# Editing a minibinder against a ChsH2 zinc ribbon protein

The starting design is an 80-residue minibinder that lays one strand alongside a strand of its target and rests two helices on the neighbouring surface. The target is a ChsH2 rubredoxin-like zinc ribbon domain-containing protein from Candidatus Marsarchaeota, possibly one domain of it.

Target sequence: MKLQEIKQIYQKSIDSNLLPFIECDACGHKFFYPRARCPRCFSNKLQVKNSAGVGSVFSYTKFNTKSGESVIYAIIELAEGVRMYSNVFAQRIYVGLRVKAIFKELKGKRVVYFEEEGA

Starting binder: QVRINFTHKLPDGTVVNGEFVHKDGEPKVYRKPYLAYMMLIYLKLKNGEIDQEEAQKLLDEAEDMSDEELEKKYDELANQ

A model of the two together, with the target as the first chain:
């Protein structure tokens, strides 16, 4: 499967409010960022799957700008054991905070963010 | 947990104050050059200069970079 085919599948999944990830059929490694080869064993035997879209904050960086704006960018550990980067919309942030994927349209393209699961 | 408080001035003059918190003691993501690079990537994403896919690519590639490589990548991105 070519990288561009994987990226097209990713965009189709996201357009349908599904969060994709990749599992390597050769070694079982799971990862988020689209690649044509497994970063662990270099196999091209890859399968695109969909996450349940739930997980927890593994780490975060909270930025405060001079305008007083506060922004959270985090590593999310999905229930499937996949880590990914994303903005998090939450009133409070801490390691272990439960989060869920949200899908929003931005400039004609559907994108993924995370928010606190149940307040 | 690992907790780091930091202050960084971005190329546009914006001063960012923040804290980085990590669940486990995996040190490669709390080095000052890495945190500076992450903040610049976020600024570019916020300003619409890059999209979420490119931001995730840059951060994924940065995890294994040396401090010297990160400083070089920071300068390259800042001059775009």
């Amino acid at each position: 499967m070519k990288l561009q085919e994987i990226k097209q599948i990713y965009q189709k999944s996201i357009d349908s409010n599904l969060l994709p990830f990749i599992e390597c059929d050769a070694c079982g490694h799971k990862f988020f960022y689209p690649r044509a080869r497994c970063p662990r064993c270099f196999s091209n035997k890859l399968q695109v799957k969909n996450s349940a879209g739930v997980g927890s904050v593994f780490s975060y960086t909270k930025f405060n700008t001079k305008s007083g704006e506060s922004v959270i960018y985090a590593i999310i550990e999905l229930a499937e054991g996949v880590r990914m980067y994303s903005n998090v919309f939450a009133q409070r942030i801490y390691v272990g905070l439960r989060v869920k994927a949200i899908f929003k349209e931005l400039k004609g393209k559907r994108v993924v963010y995370f928010e606190e699961e149940g307040a | 947990q690992v907790r780091i408080n930091f202050t960084h001035k971005l190329p546009d003059g914006t001063v960012v104050n923040g804290e980085f918190v990590h669940k486990d003691g995996e040190p490669k993501v709390y080095r000052k050059p890495y945190l500076a690079y992450m903040m610049l990537i976020y600024l570019k994403l916020k300003n619409g200069e890059i999209d979420q896919e490119e931001a995730q690519k840059l951060l994924d590639e940065a995890e294994d970079m040396s401090d010297e490589e990160l400083e070089k990548k920071y300068d390259e991105l800042a001059n775009q």

Every structure and change in binding here is a computer prediction rather than a measurement.

On the binder's second strand, N17, E19 and V21 form backbone hydrogen bonds with target N64, K62 and Y60. The first helix sets M39 and Y42 against target F63. The second places Q56 and L59 against target Y85, which also hydrogen-bonds with binder Y34 and E63. Several salt bridges complete the interface.

Each step makes one or more swaps in the reference, meaning the best design so far, and is compared with it.

## Step 1: H22W, K23M and M38L

With H22W, K23M and M38L, predicted binding goes down. In the reference, H22 on the second strand lies against target F58 and S59, and loop residue K23 against target F58 and V95. M38, in the first helix, only grazes target T61. The variant cannot be placed reliably on the target, so there are no new contacts to explain the loss. The starting design remains the reference.

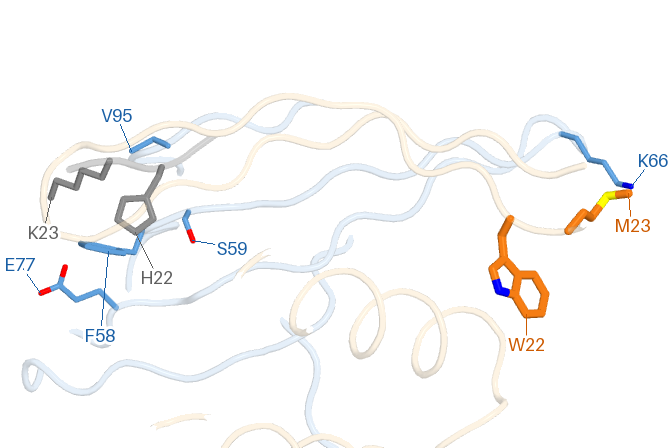
K23M and H22W are overlaid on the earlier pose near target F58, S59 and V95, with old side chains gray, new ones orange and target residues blue. In every panel, a dashed line is a polar contact in that particular model; a bond that most other predictions lack is treated as absent in the text.

## Step 2: Y42W

When you put Y42W into the binder, predicted affinity holds. Tyrosine at this first-helix position touches target F63 and V71. The larger tryptophan keeps both and reaches target T65, while binder E53 loses its salt bridge to target K7. Either ring seems acceptable on this patch, and the reference keeps Y42.

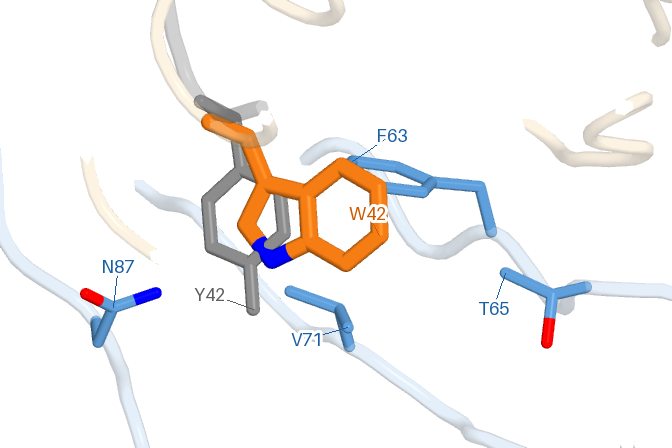
Y42W is shown with target F63, T65, V71 and N87.

## Step 3: Y34F

The predicted outcome of Y34F is a large gain in binding. Y34, in the first helix, hydrogen-bonds to target Y85; phenylalanine lacks the hydroxyl and rests against that residue instead. Binder M38 also gains contact with target Y85, binder L45 with target L106, and binder D51 with target K109.

A buried hydroxyl gives up bonds to water, so its hydrogen bond is not always a net benefit. Removing this one may let the helix settle more snugly. Y34F is carried forward.

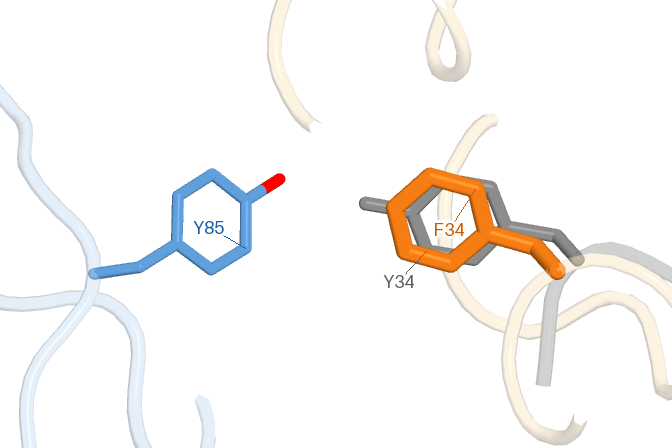
Y34F appears beside target Y85.

## Step 4: M38L, K46R and L59Y

Checked in silico, M38L, K46R and L59Y look like a major downgrade. In the first helix, M38 lies against target Y73 and Y85, whereas leucine merely brushes target T61. Position 46 stays marginal with either side chain. In the second helix, Y59 keeps leucine's contacts with target Y73 and Y85 and adds a hydrogen bond to the former.

Branched leucine may fit less well than flexible methionine at 38, but the swaps cannot be separated. None is kept.

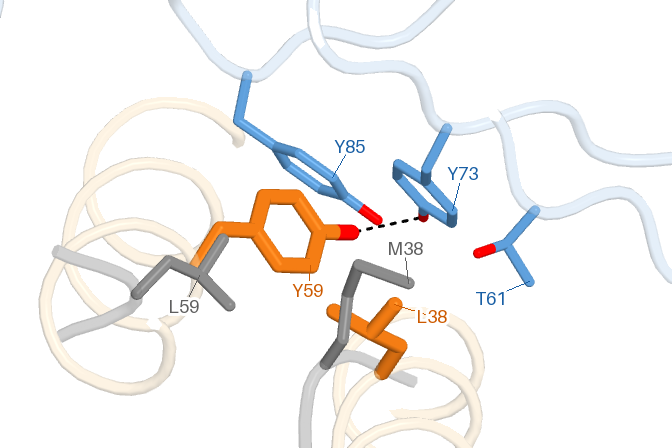
L59Y and M38L are shown with target T61, Y73 and Y85.

## Step 5: E19D, V21I and Q56K

As a result of E19D, V21I and Q56K, computed affinity decreases sharply. Binder E19 and V21 pair with the target strand through their backbones. Q56, in the second helix, touches target F32 and Y85 and hydrogen-bonds to the latter's backbone. The variant has no dependable bound arrangement. Aspartate's poor fit in strands or the new charge at 56 could contribute, but the cause is unresolved. The reference stands.

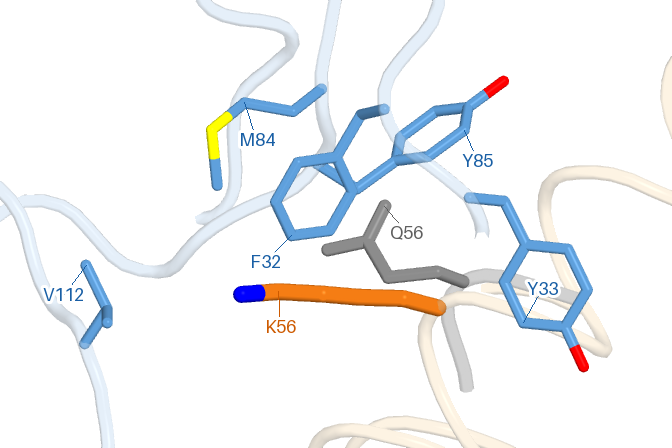
Q56K is drawn among target F32, Y33, M84, Y85 and V112.

## Step 6: E26I, Q56L and L59V

Following E26I, Q56L and L59V, the target is expected to be bound far worse than by the reference. Loop residue E26 touches target F58 and forms a salt bridge with target R83; isoleucine does neither. L56 contacts target Y33 and Y85, but its side chain cannot make glutamine's hydrogen bond. The smaller V59 still meets target Y73 and Y85. The lost polar contacts are plausible causes, though neither is isolated, and all three swaps are dropped.

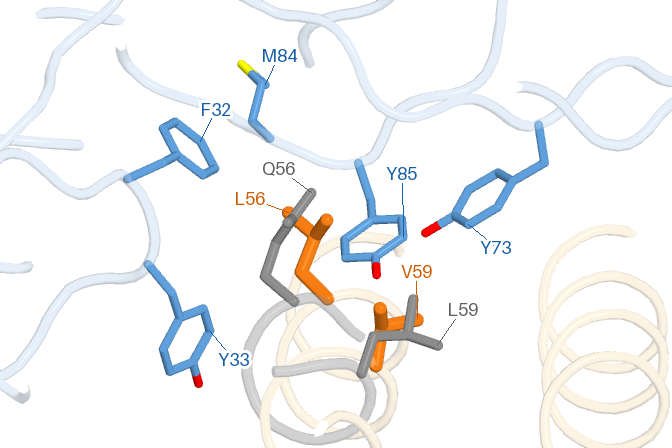
Q56L and L59V appear with target F32, Y33, Y73, M84 and Y85.

## Step 7: E26N

With E26N, modelled binding stays put. Asparagine also gives up the contacts with target F58 and R83, so that salt bridge appears dispensable, as exposed ones often are. This shifts suspicion for the previous loss toward binder positions 56 and 59, although isoleucine could carry its own cost. The reference keeps E26.

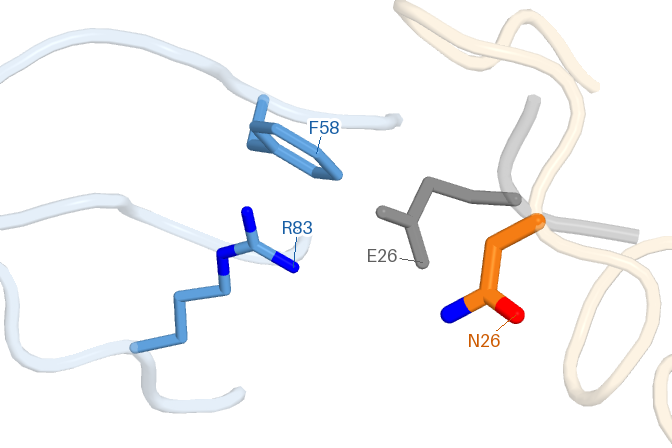
E26N is shown near target F58 and R83.

## Step 8: E53L

When you put E53L into the binder, predicted affinity rises. Glutamate at this second-helix position only skims target K7, Y33 and P34. Leucine nestles against target Y10, F32 and P34. Two aromatic rings and a proline offer a largely nonpolar surface, which probably suits a hydrocarbon side chain better than a carboxylate. E53L joins the reference.

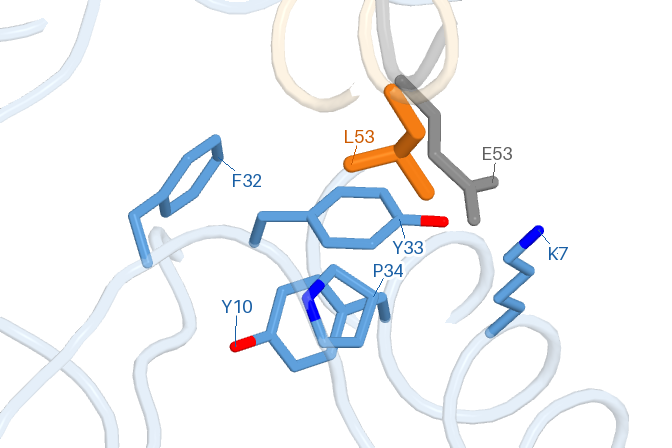
E53L is drawn with target K7, Y10, F32, Y33 and P34.

## Step 9: F6N, T14Q and Y42F

The computed outcome of F6N, T14Q and Y42F is a large loss of binding. F6, on the first strand, leans on target T61, a contact that asparagine loses. F42 keeps target F63 and V71 but loses tyrosine's contact with target Y73. On the second strand, T14 has no stable partner, while Q14 reaches target T65 and K66 and hydrogen-bonds to the latter's backbone.

Those additions do not rescue the variant. Removing F6 might also loosen the binder's own fold, though no single swap can be blamed. The reference is unchanged.

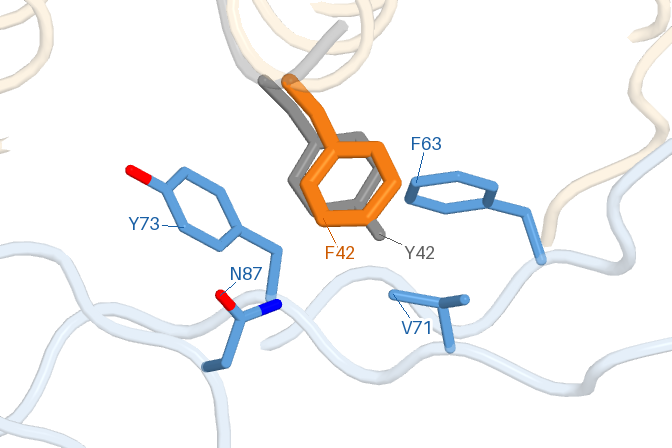
Y42F appears with target F63, V71, Y73 and N87.

## Step 10: M38A, L53E and L59F

In silico, M38A, L53E and L59F look like a steep downgrade. The short A38 loses methionine's contacts with target Y73 and Y85, while F59 retains leucine's contacts with that pair. E53 exchanges the nonpolar patch for salt bridges with target K7 and K109. Since this reverses step 8, it probably explains part of the loss, with the other swaps' shares unknown. Nothing is carried forward.

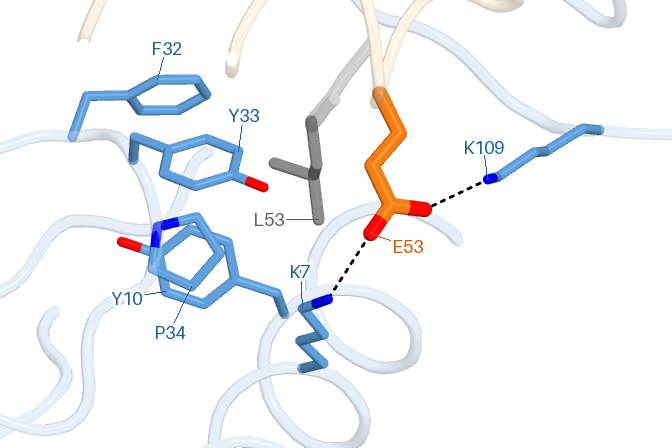
L53E is shown among target K7, Y10, F32, Y33, P34 and K109.

## Step 11: L45N

After L45N, predicted affinity holds. Leucine in the first helix rests on target L106, which asparagine hardly reaches, and binder V29 loses contact with target I75. These nonpolar contacts seem to contribute little. The reference keeps L45.

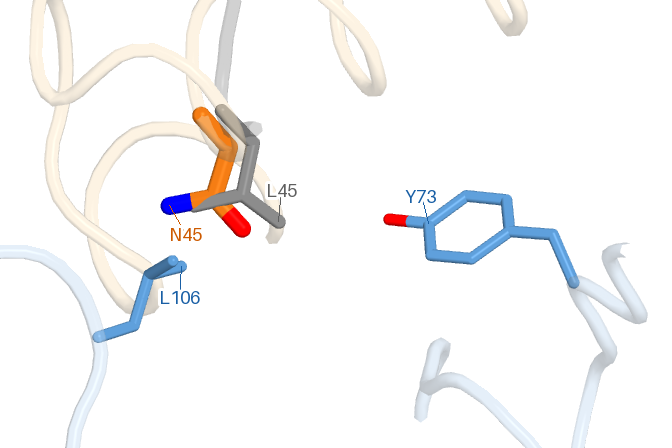
L45N is drawn near target Y73 and L106.

## Step 12: K23P, K46E and K57R

Following K23P, K46E and K57R, the target is predicted to be bound better than by the reference. P23 loses lysine's backbone hydrogen bond to target F58 but still touches that residue, and exchanges target V95 for S59. Binder H22 gains a hydrogen bond to target S59. E46 gives up a salt bridge with target E69 and makes only glancing contacts, while R57 lies on target Y33 just as lysine does.

Proline restricts the backbone and may steady the loop, but the gain belongs to the set. All three are kept.

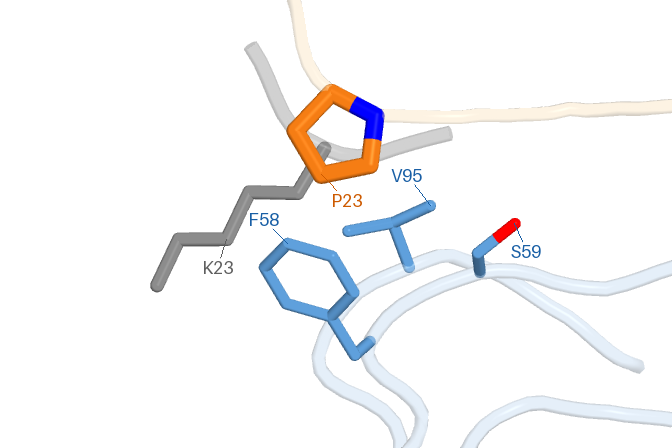
K23P appears with target F58, S59 and V95.

## Step 13: L53R

With L53R, modelled binding goes down. Arginine loses leucine's contacts with target Y10 and F32 and sits against target K7, bringing its positive charge near both that lysine and target K109. Repulsion may contribute, but glutamate also trails leucine here, so lost nonpolar contact is the explanation that fits both charges. L53 stays.

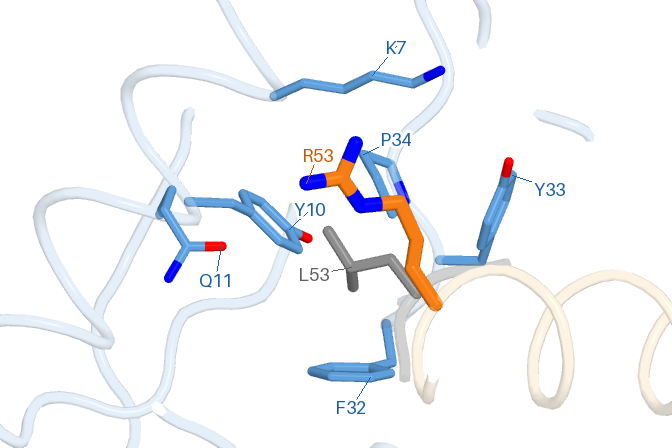
L53R is shown with target K7, Y10, Q11, F32, Y33 and P34.

## Step 14: E46L

When you put E46L into the binder, expected affinity holds. Both side chains only graze target L106 and K107, suggesting that this position is too peripheral for its chemistry to matter much. Binder Y42 gains a hydrogen bond to target N87 without evident benefit. The reference keeps E46.

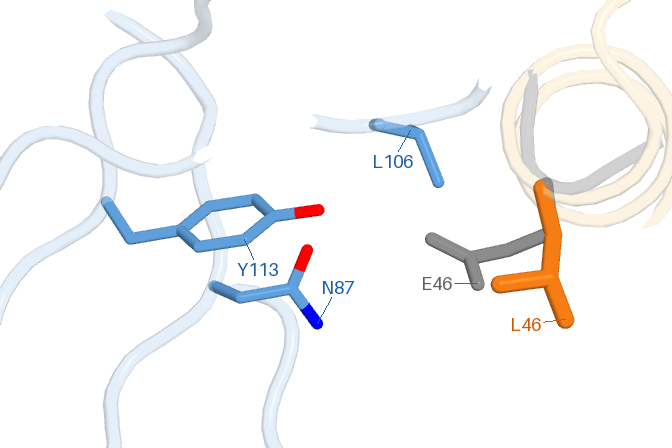
E46L is drawn near target N87, L106 and Y113.

## Step 15: D12G

The predicted outcome of D12G is no real change in binding. This loop aspartate makes only faint contact with target K66, and glycine makes no lasting contact, so there seems little to lose or gain. The swap is not kept.

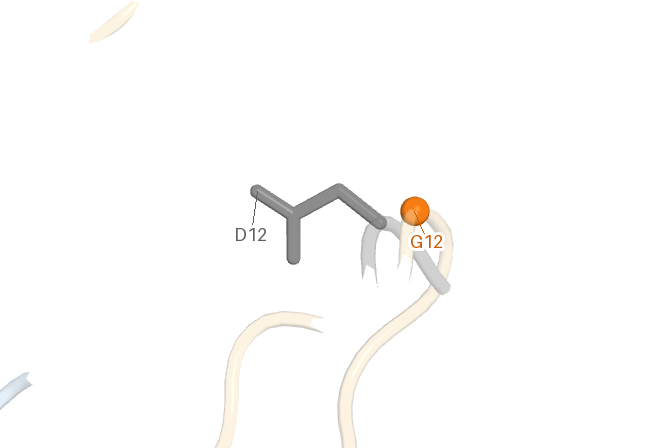
D12G is shown with no target residue close enough to draw.

## Step 16: D24E, L43Y and D60E

Checked in silico, D24E, L43Y and D60E look like an upgrade. Loop position 24 has no stable target contact before or after. Neither does L43 in the first helix, but Y43 reaches target F63. In the second helix, D60 only skims target Y33, R35 and Y85, whereas the longer E60 forms a salt bridge with that arginine.

Elsewhere, binder N17 loses its backbone hydrogen bond to target N64, and binder M38 its contact with target Y85. Extra reach at 43 and 60 plausibly outweighs these losses, though neither swap is tested alone. All three are carried forward.

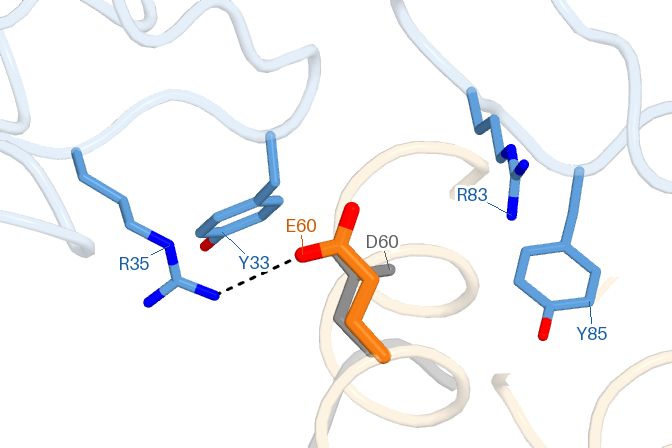
D60E appears with target Y33, R35, R83 and Y85.

## The resulting design

The best design comes from step 16 and carries K23P, D24E, Y34F, L43Y, K46E, E53L, K57R and D60E. It is predicted to bind far better than the start, with a confidently modelled interface.

Final binder: QVRINFTHKLPDGTVVNGEFVHPEGEPKVYRKPFLAYMMLIYYKLENGEIDQLEAQRLLEEAEDMSDEELEKKYDELANQ

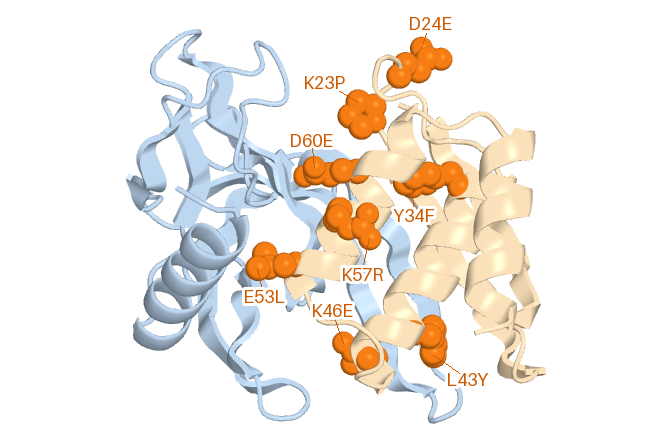
The whole final complex shows the target in pale blue and the binder in pale orange, with side chains that differ from the start as orange spheres.

## What this target wants from a binder

The predictions favor a paired strand beside helices that cover the target's aromatic residues. Binder E19 and V21 supply backbone hydrogen bonds to target K62 and Y60. The clearest side-chain preferences come from single swaps: phenylalanine over tyrosine at binder 34, and leucine over glutamate or arginine at binder 53, facing target Y10, F32 and P34. F34 is not among the final design's main contacts, so its benefit may be indirect.

Target F63 accepts tyrosine or tryptophan at binder 42. Grouped swaps give weaker support for binder Y43 on the same patch, P23 by target F58, and E60 opposite target R35.

The predictions also favor keeping the binder's aromatic F6, flexible M38, hydrogen-bonding Q56 and aliphatic L59. Every variant that alters them fares worse, although always with other swaps present. Binder positions 12, 26, 45 and 46 tolerate the single swaps tried. What the predictions discourage is charge at binder 53 and, more tentatively, giving up close contact with the target's aromatic rings in exchange for extra polar bonds.